# Editing a minibinder against the sulfur carrier protein ThiS

The target is the sulfur carrier protein ThiS from Campylobacterota.

Target sequence: MIKVSVNGEIKEIEENLNVKELIVVLNYTVKGFAIAINTTFVSLAKYEETMIQNGDTIDILAPVQGG

Starting binder sequence: MSFAKYLEIARELYSKFSKKQRKIVASGAEAIVDAYLREDREAYKSYLSLLKLKVPKFREQVKELLEKRGIDQYSPEFVGIMYALVVLYKEENQ

In silico complex, binder last:
Amino acid sequence: MIKVSVNGEIKEIEENLNVKELIVVLNYTVKGFAIAINTTFVSLAKYEETMIQNGDTIDILAPVQGG
Amino acid sequence: MSFAKYLEIARELYSKFSKKQRKIVASGAEAIVDAYLREDREAYKSYLSLLKLKVPKFREQVKELLEKRGIDQYSPEFVGIMYALVVLYKEENQ
């Protein structure tokens, strides 16, 4: 398990996750979100190759989900 | 509008960002261009919003592009300027 900050909240997650997998683990099931890690934006093309590290600060902005 | 014009406009924007802000803006602009090329409108909106939140000066520049040049943030011209920002950052940091 590693610790990361997601939108200011500390979360414990599995090691060796990429961005694509992180989104699933965090239950971001809607499309169209934006993500930055340590102030570097991660484009959609880079989701699979971008690995999450212990201590990462992650900012995610997702569309508002309908009720 | 030609890419030379996009570069001209991008240089004006780029000159107003600090060195730290340029790095953040360049990565965000690249993500915006990628979302556009993938035709992912929701991702496009999300990257725009997150970049404006992380760099308030970028938000100001987006407003000025519309008000002073008529360049809407959802237009192909805006994307051209975003790509030009990426090019400028890469040239500066080679």
């Amino acid at each position: 398990m590693i610790k990361v900050s997601v939108n200011g909240e500390i979360k414990e997650i599995e090691e060796n996750l990429n961005v694509k997998e992180l989104i699933v683990v965090l239950n971001y099931t809607v499309k169209g979100f934006a993500i930055a890690i340590n102030t570097t934006f991660v484009s959609l093309a880079k989701y699979e190759e971008t690995m999450i590290q212990n201590g990462d600060t992650i900012d995610i902005l997702a569309p508002v989900q309908g009720g | 509008m030609s890419f030379a014009k996009y570069l001209e406009i991008a240089r004006e924007l780029y000159s107003k960002f600090s060195k730290k802000q340029r790095k953040i803006v360049a990565s965000g602009a690249e993500a915006i261009v990628d979302a556009y090329l993938r035709e992912d409108r929701e991702a496009y909106k999300s990257y725009l919003s997150l970049l404006k939140l992380k760099v308030p000066k970028f938000r100001e520049q987006v407003k000025e592009l519309l008000e002073k040049r008529g360049i809407d943030q959802y237009s192909p011209e805006f994307v051209g300027i975003m790509y030009a920002l990426v090019v400028l950052y890469k040239e500066e940091n080679q």

All structures here, and all verdicts on whether an edit strengthens, weakens or preserves binding, are computed rather than measured.

1. Lys20Glu+Lys23Arg is predicted to help binding greatly. Neither lysine, both on the binder's second helix, holds a steady contact with the target. Arg23 now hydrogen-bonds to target Thr39 and Thr40, while Glu20 only grazes Thr39. The guanidinium group, well suited to bridging neighboring acceptors, is the likelier source of the gain, though the edits are not tested apart. This variant replaces the start as the incumbent, the design on which further edits are made.

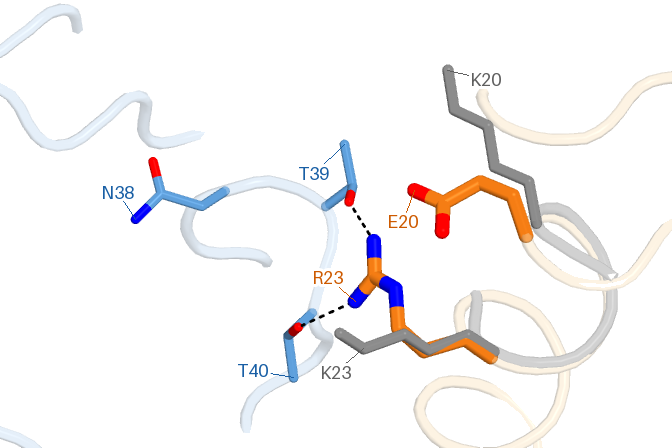
Lys20Glu+Lys23Arg beside target Asn38, Thr39 and Thr40, with old side chains gray, new ones orange and target residues blue. Only one of the repeated predictions is pictured each time, with dashes for its possible hydrogen bonds; the text follows the consensus of the predictions, so the two can differ.

2. Applied to the incumbent, Ser15Glu+Tyr47Asn is predicted to be very detrimental. Binder Ser15, on helix 1, has no steady target contact. Binder Tyr47, on helix 3, lies against target Ala34, Phe41 and Val42, and hydrogen-bonds to the Val42 backbone and the target's own Tyr47. The variant cannot be placed reliably on the target, plausibly because the short asparagine cannot replace the ring's packing.

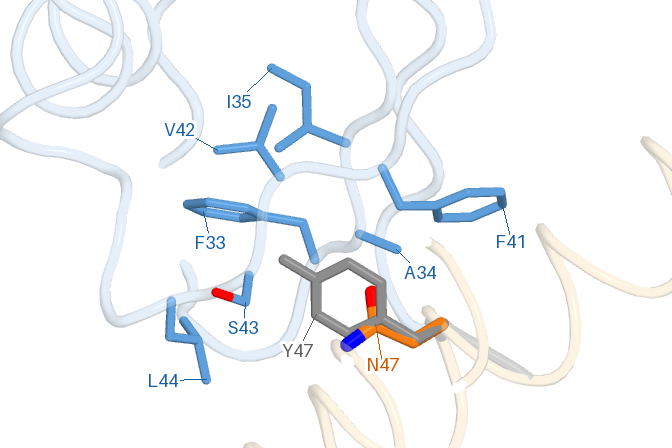
Tyr47Asn laid onto the incumbent's pose, near target Ala34, Phe41 and Val42.

3. With Glu39Gly+Tyr47Asn introduced, predicted affinity falls sharply. Binder Glu39 sits in a loop and has no lasting contact to lose, and again no dependable binding mode emerges. Glycine could loosen the loop, but suspicion falls on the edit shared with the previous variant.

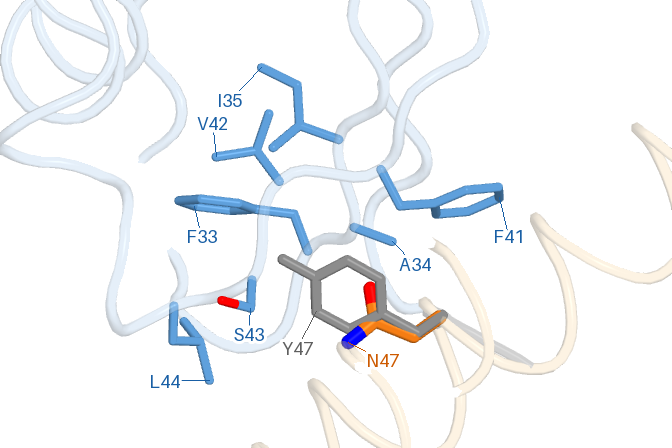
Tyr47Asn superposed on the incumbent's pose, with target Phe33 to Ile35 and Phe41 to Leu44.

4. Variant Tyr47Asn+Asp72Ser shows a large loss in computed affinity. Asp72 is another binder loop residue with no steady partner on the target, and the variant's placement is again uncertain. The same result with different accompanying edits suggests that this incumbent leans heavily on its tyrosine.

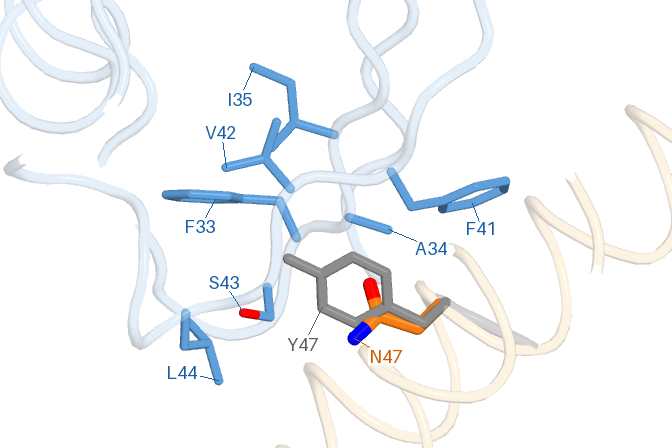
Tyr47Asn overlaid on the incumbent's pose, beside target Ala34, Ile35, Phe41 and Val42.

5. Ser46Trp+Tyr47Ile is expected to hurt binding badly. On helix 3, binder Ser46 hydrogen-bonds to the backbone of target Gly32 and rests against Phe33 and Ala34. Tryptophan loses that bond while reaching target Leu61, Ala62 and Pro63. Ile47 still meets target Ala34 and Phe41 but lacks the tyrosine's hydrogen bonds, and binder Leu50 loses target Ile35. Added hydrophobic contact apparently does not make up for the disturbed fit.

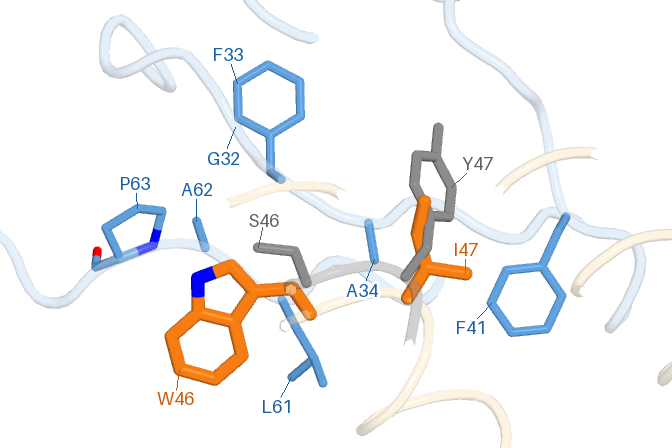
Ser46Trp+Tyr47Ile against target Gly32 to Ala34, Phe41 and Leu61 to Pro63.

6. In this binder, Glu42Gly+Ala43Leu is predicted to be strongly detrimental. Binder Glu42 only skims target Lys31, Gly32 and Pro63, and glycine keeps just a faint touch on Gly32. Leu43 retains alanine's contact with target Gly32 and adds Leu44. These contacts do not explain the loss; glycine may destabilize helix 3, or leucine may be too bulky here.

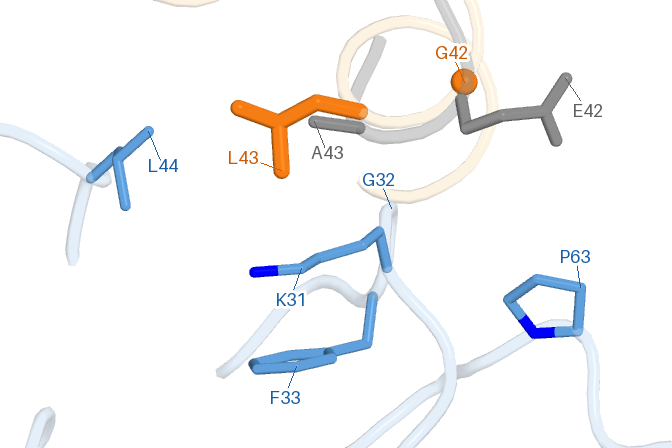
Glu42Gly+Ala43Leu near target Lys31, Gly32, Leu44 and Pro63.

7. With Glu42Asp+Tyr47Asn in place, modelled affinity drops steeply. The first edit keeps the charge of a marginal binder residue, while the second removes the ring lying over target Ala34 and Phe41. There is no trustworthy pose from which to read new contacts, but the result matches the other Tyr47Asn variants of this incumbent.

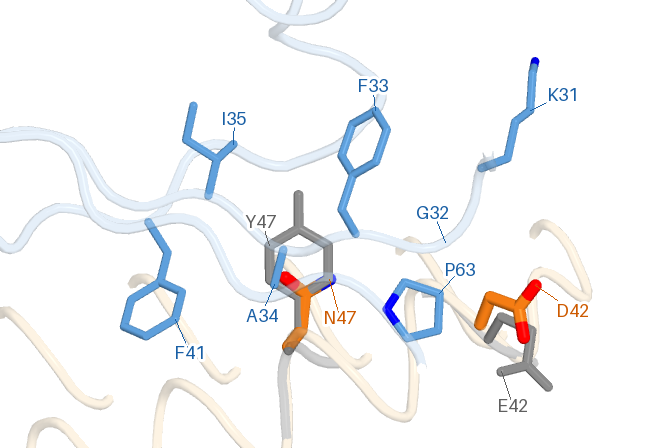
Glu42Asp+Tyr47Asn laid onto the incumbent's pose, near target Gly32, Ala34, Phe41 and Pro63.

8. Variant Arg38Ile+Ser46Trp gives a large predicted loss in affinity. Binder Arg38, on helix 2, lies along target Leu44 and Ala45, whereas isoleucine hardly reaches Leu44. Trp46 keeps the backbone hydrogen bond to target Gly32 this time and extends to Leu61 and Pro63, but binder Ala43 loses its contact with that glycine. Lost reach at position 38 or crowding at 46 could be responsible.

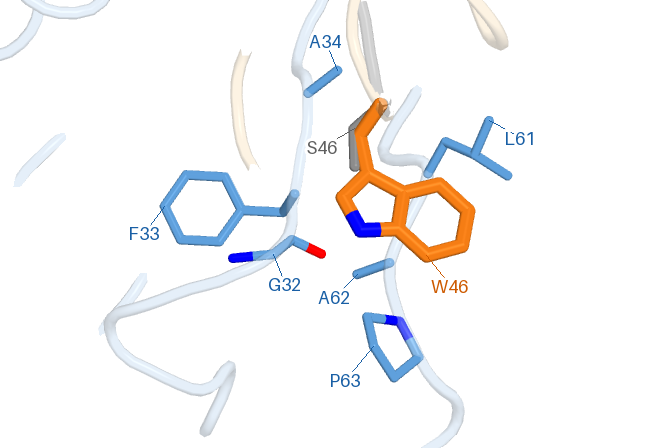
Ser46Trp among target Gly32 to Ala34 and Leu61 to Pro63.

9. Glu30Asp+Tyr47Gln severely hurts predicted binding. Binder Glu30, on helix 2, forms a salt bridge with target Lys46 that a shorter aspartate might struggle to keep. Glutamine can hydrogen-bond but offers no aromatic face to target Phe41. The variant has no reliable placement, so both explanations are tentative.

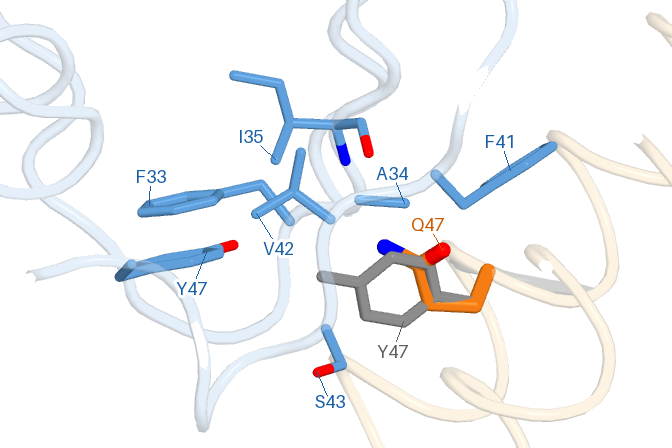
Tyr47Gln superposed on the incumbent's pose, with target Ala34, Phe41, Val42 and Tyr47.

10. Applied to the incumbent, Tyr6Asp+Ala43Val is predicted to be beneficial. Binder position 6, on helix 1, makes no steady target contact before or after. Val43 keeps the contact with target Gly32 and adds Leu44, a modest hydrophobic extension that may explain the gain. Leucine reaches the same residues in variant 6, so side-chain size or the accompanying edits presumably make the difference. Both edits are carried forward.

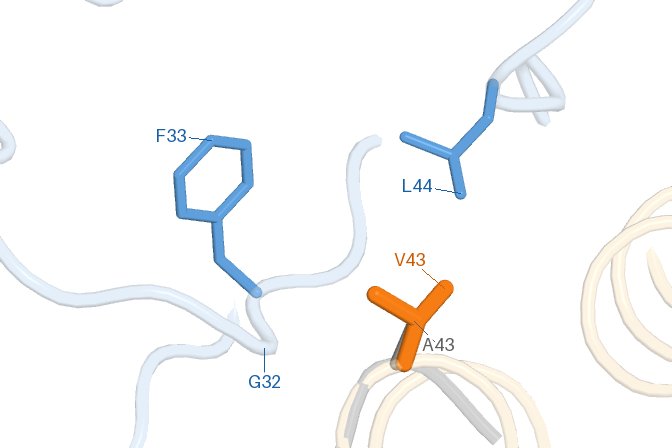
Ala43Val beside target Gly32, Phe33 and Leu44.

11. With Arg38Glu+Leu50Tyr introduced, computed affinity falls a long way. Binder Leu50, on helix 3, sits in a hydrophobic patch of target Ala34, Ile35, Phe41 and Leu61. Tyrosine gains a hydrogen bond to the target Ala62 backbone but gives up Ala34 and Ile35. Glu38 keeps little of arginine's contact with target Leu44, and binder Ile24 loses target Thr39. Poorer packing at either edited site could account for the loss.

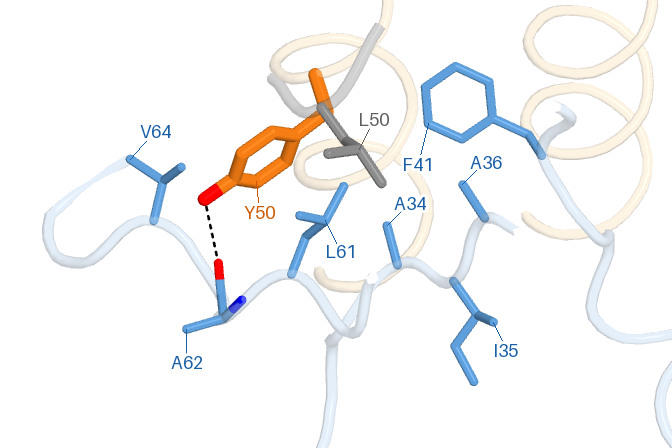
Leu50Tyr with target Ala34, Ile35, Phe41, Leu61 and Ala62.

12. Variant Asp40Glu+Glu60Arg brings a gain in predicted affinity. In the binder loop between helices 2 and 3, Asp40 only brushes target Leu44, while Glu40 settles against it, probably thanks to its extra methylene. Binder position 60, on helix 4, has no steady contact either way, although its charge reversal could matter indirectly. This variant becomes the incumbent.

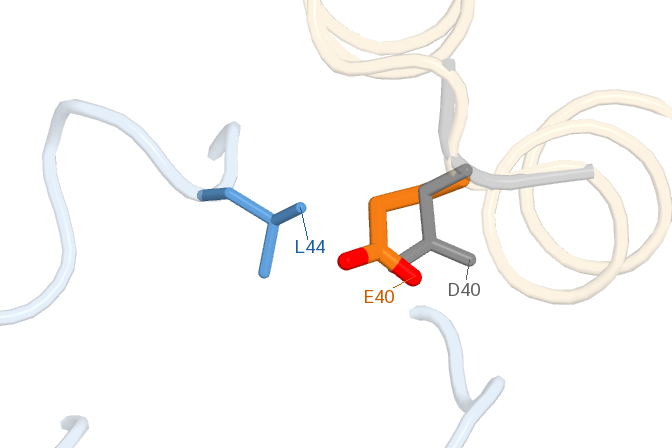
Asp40Glu next to target Leu44.

13. Ser27Asn+Leu50Tyr is predicted to hurt binding greatly. On helix 2, binder Asn27 preserves serine's hydrogen bond to the target Phe41 backbone and adds contact with Thr40. Tyr50 reaches target Ala36 and hydrogen-bonds to Asp59, but again loses Ile35. Binder Ile24 comes away from target Thr39 and Phe41, and binder Tyr47 trades its hydrogen bond to target Tyr47 for one to the Ile35 backbone. The larger side chains seem to shift the surrounding interface.

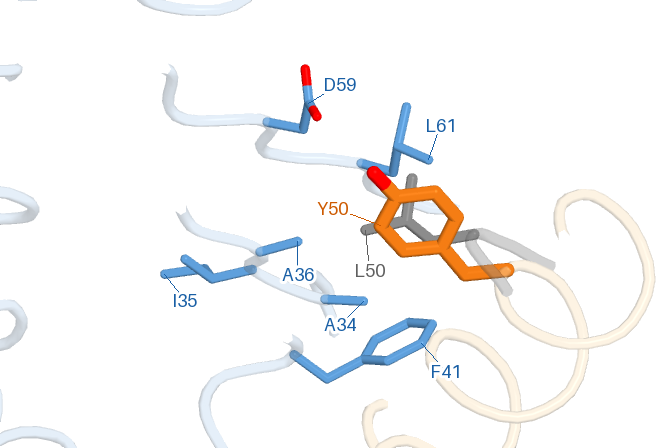
Leu50Tyr among target Ala34 to Ala36, Phe41, Asp59 and Leu61.

14. In this binder, Asp34Ser+Ser46Thr is expected to be highly detrimental. Binder Asp34, on helix 2, rests on target Ser43 and hydrogen-bonds to the backbone of Leu44 and Ala45, a natural role for a carboxylate. Serine loses those bonds and scarcely meets Ser43. Binder Thr46 keeps its predecessor's contacts and also reaches target Leu61, so the missing aspartate is the likelier cause.

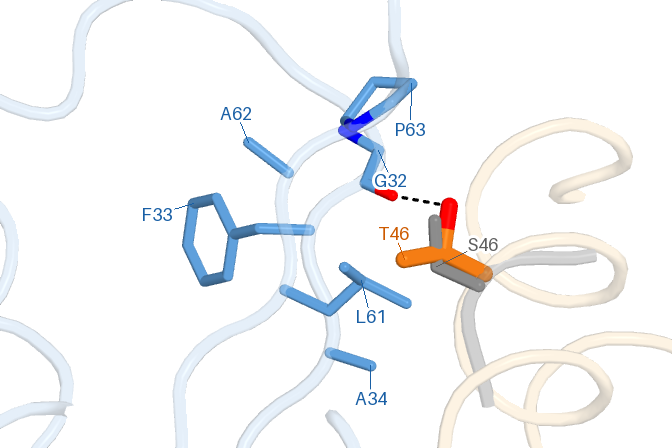
Ser46Thr beside target Gly32, Phe33, Ala34 and Leu61.

15. With Ile24Asn+Val43Tyr introduced, modelled affinity falls sharply. Binder Ile24, on helix 2, contacts target Thr39 and Phe41; asparagine hydrogen-bonds to Thr39 but leaves the phenyl ring. Tyr43 adds target Lys31 and Phe33 to valine's contacts. The cost may lie in lost hydrophobic packing at position 24, excess bulk at 43, or both.

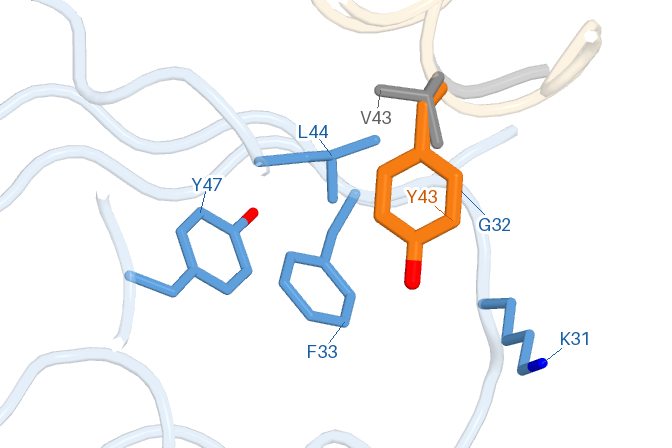
Val43Tyr against target Lys31, Gly32, Phe33 and Leu44.

16. Variant Glu42Asp+Tyr47Asn shows essentially no change in predicted affinity, and the incumbent stays. Binder Asp42 just grazes target Gly32. Asn47 retains only target Ala34, while binder Ile24 and Leu50 lose target Phe41 and Ile35, respectively. These thinner contacts do not explain the tolerance. The same pair is very costly in variant 7, so the edits adopted since may have reduced the dependence on the tyrosine.

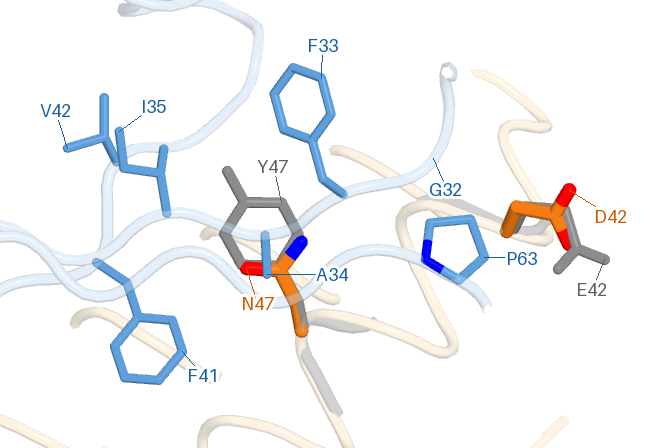
Glu42Asp+Tyr47Asn near target Gly32, Ala34, Phe41, Val42 and Pro63.

The best design overall is variant 12, which carries Tyr6Asp+Lys20Glu+Lys23Arg+Asp40Glu+Ala43Val+Glu60Arg. It is predicted to bind far better than the start, and its interface is modelled with confidence.

Final binder sequence: MSFAKDLEIARELYSKFSKEQRRIVASGAEAIVDAYLREEREVYKSYLSLLKLKVPKFRRQVKELLEKRGIDQYSPEFVGIMYALVVLYKEENQ

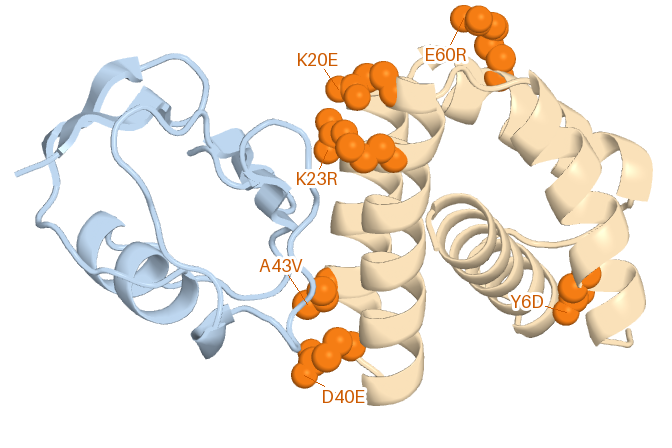
The final complex, with the target pale blue, the binder pale orange and side chains that differ from the start as orange spheres.

The predictions favor a binder that covers the target's hydrophobic patch around Ala34 and Phe41 with Tyr47, Leu50, Leu51 and Ile24. Leucine appears to suit position 50 better than tyrosine. Tyrosine is the safest choice at 47, where it both packs and hydrogen-bonds, although the final background tolerates asparagine alongside Glu42Asp.

Around this patch, the favored designs hold the target's backbone with short polar side chains: binder Ser27 to target Phe41, Asp34 to Leu44 and Ala45, and Ser46 to Gly32. Longer charged residues reach further, with binder Arg23 bonding to target Thr39 and Thr40, and binder Glu30 and Lys54 pairing with target Lys46 and Asp59. Near target Leu44, the predictions favor the modest extensions to binder Val43 and Glu40, with Arg38 retained.

They disfavor variants with bulky replacements at binder positions 43, 46 or 50, or shorter side chains at 34 or 38, even when new contacts appear. Because every variant pairs its edits, these preferences for single positions remain inferences.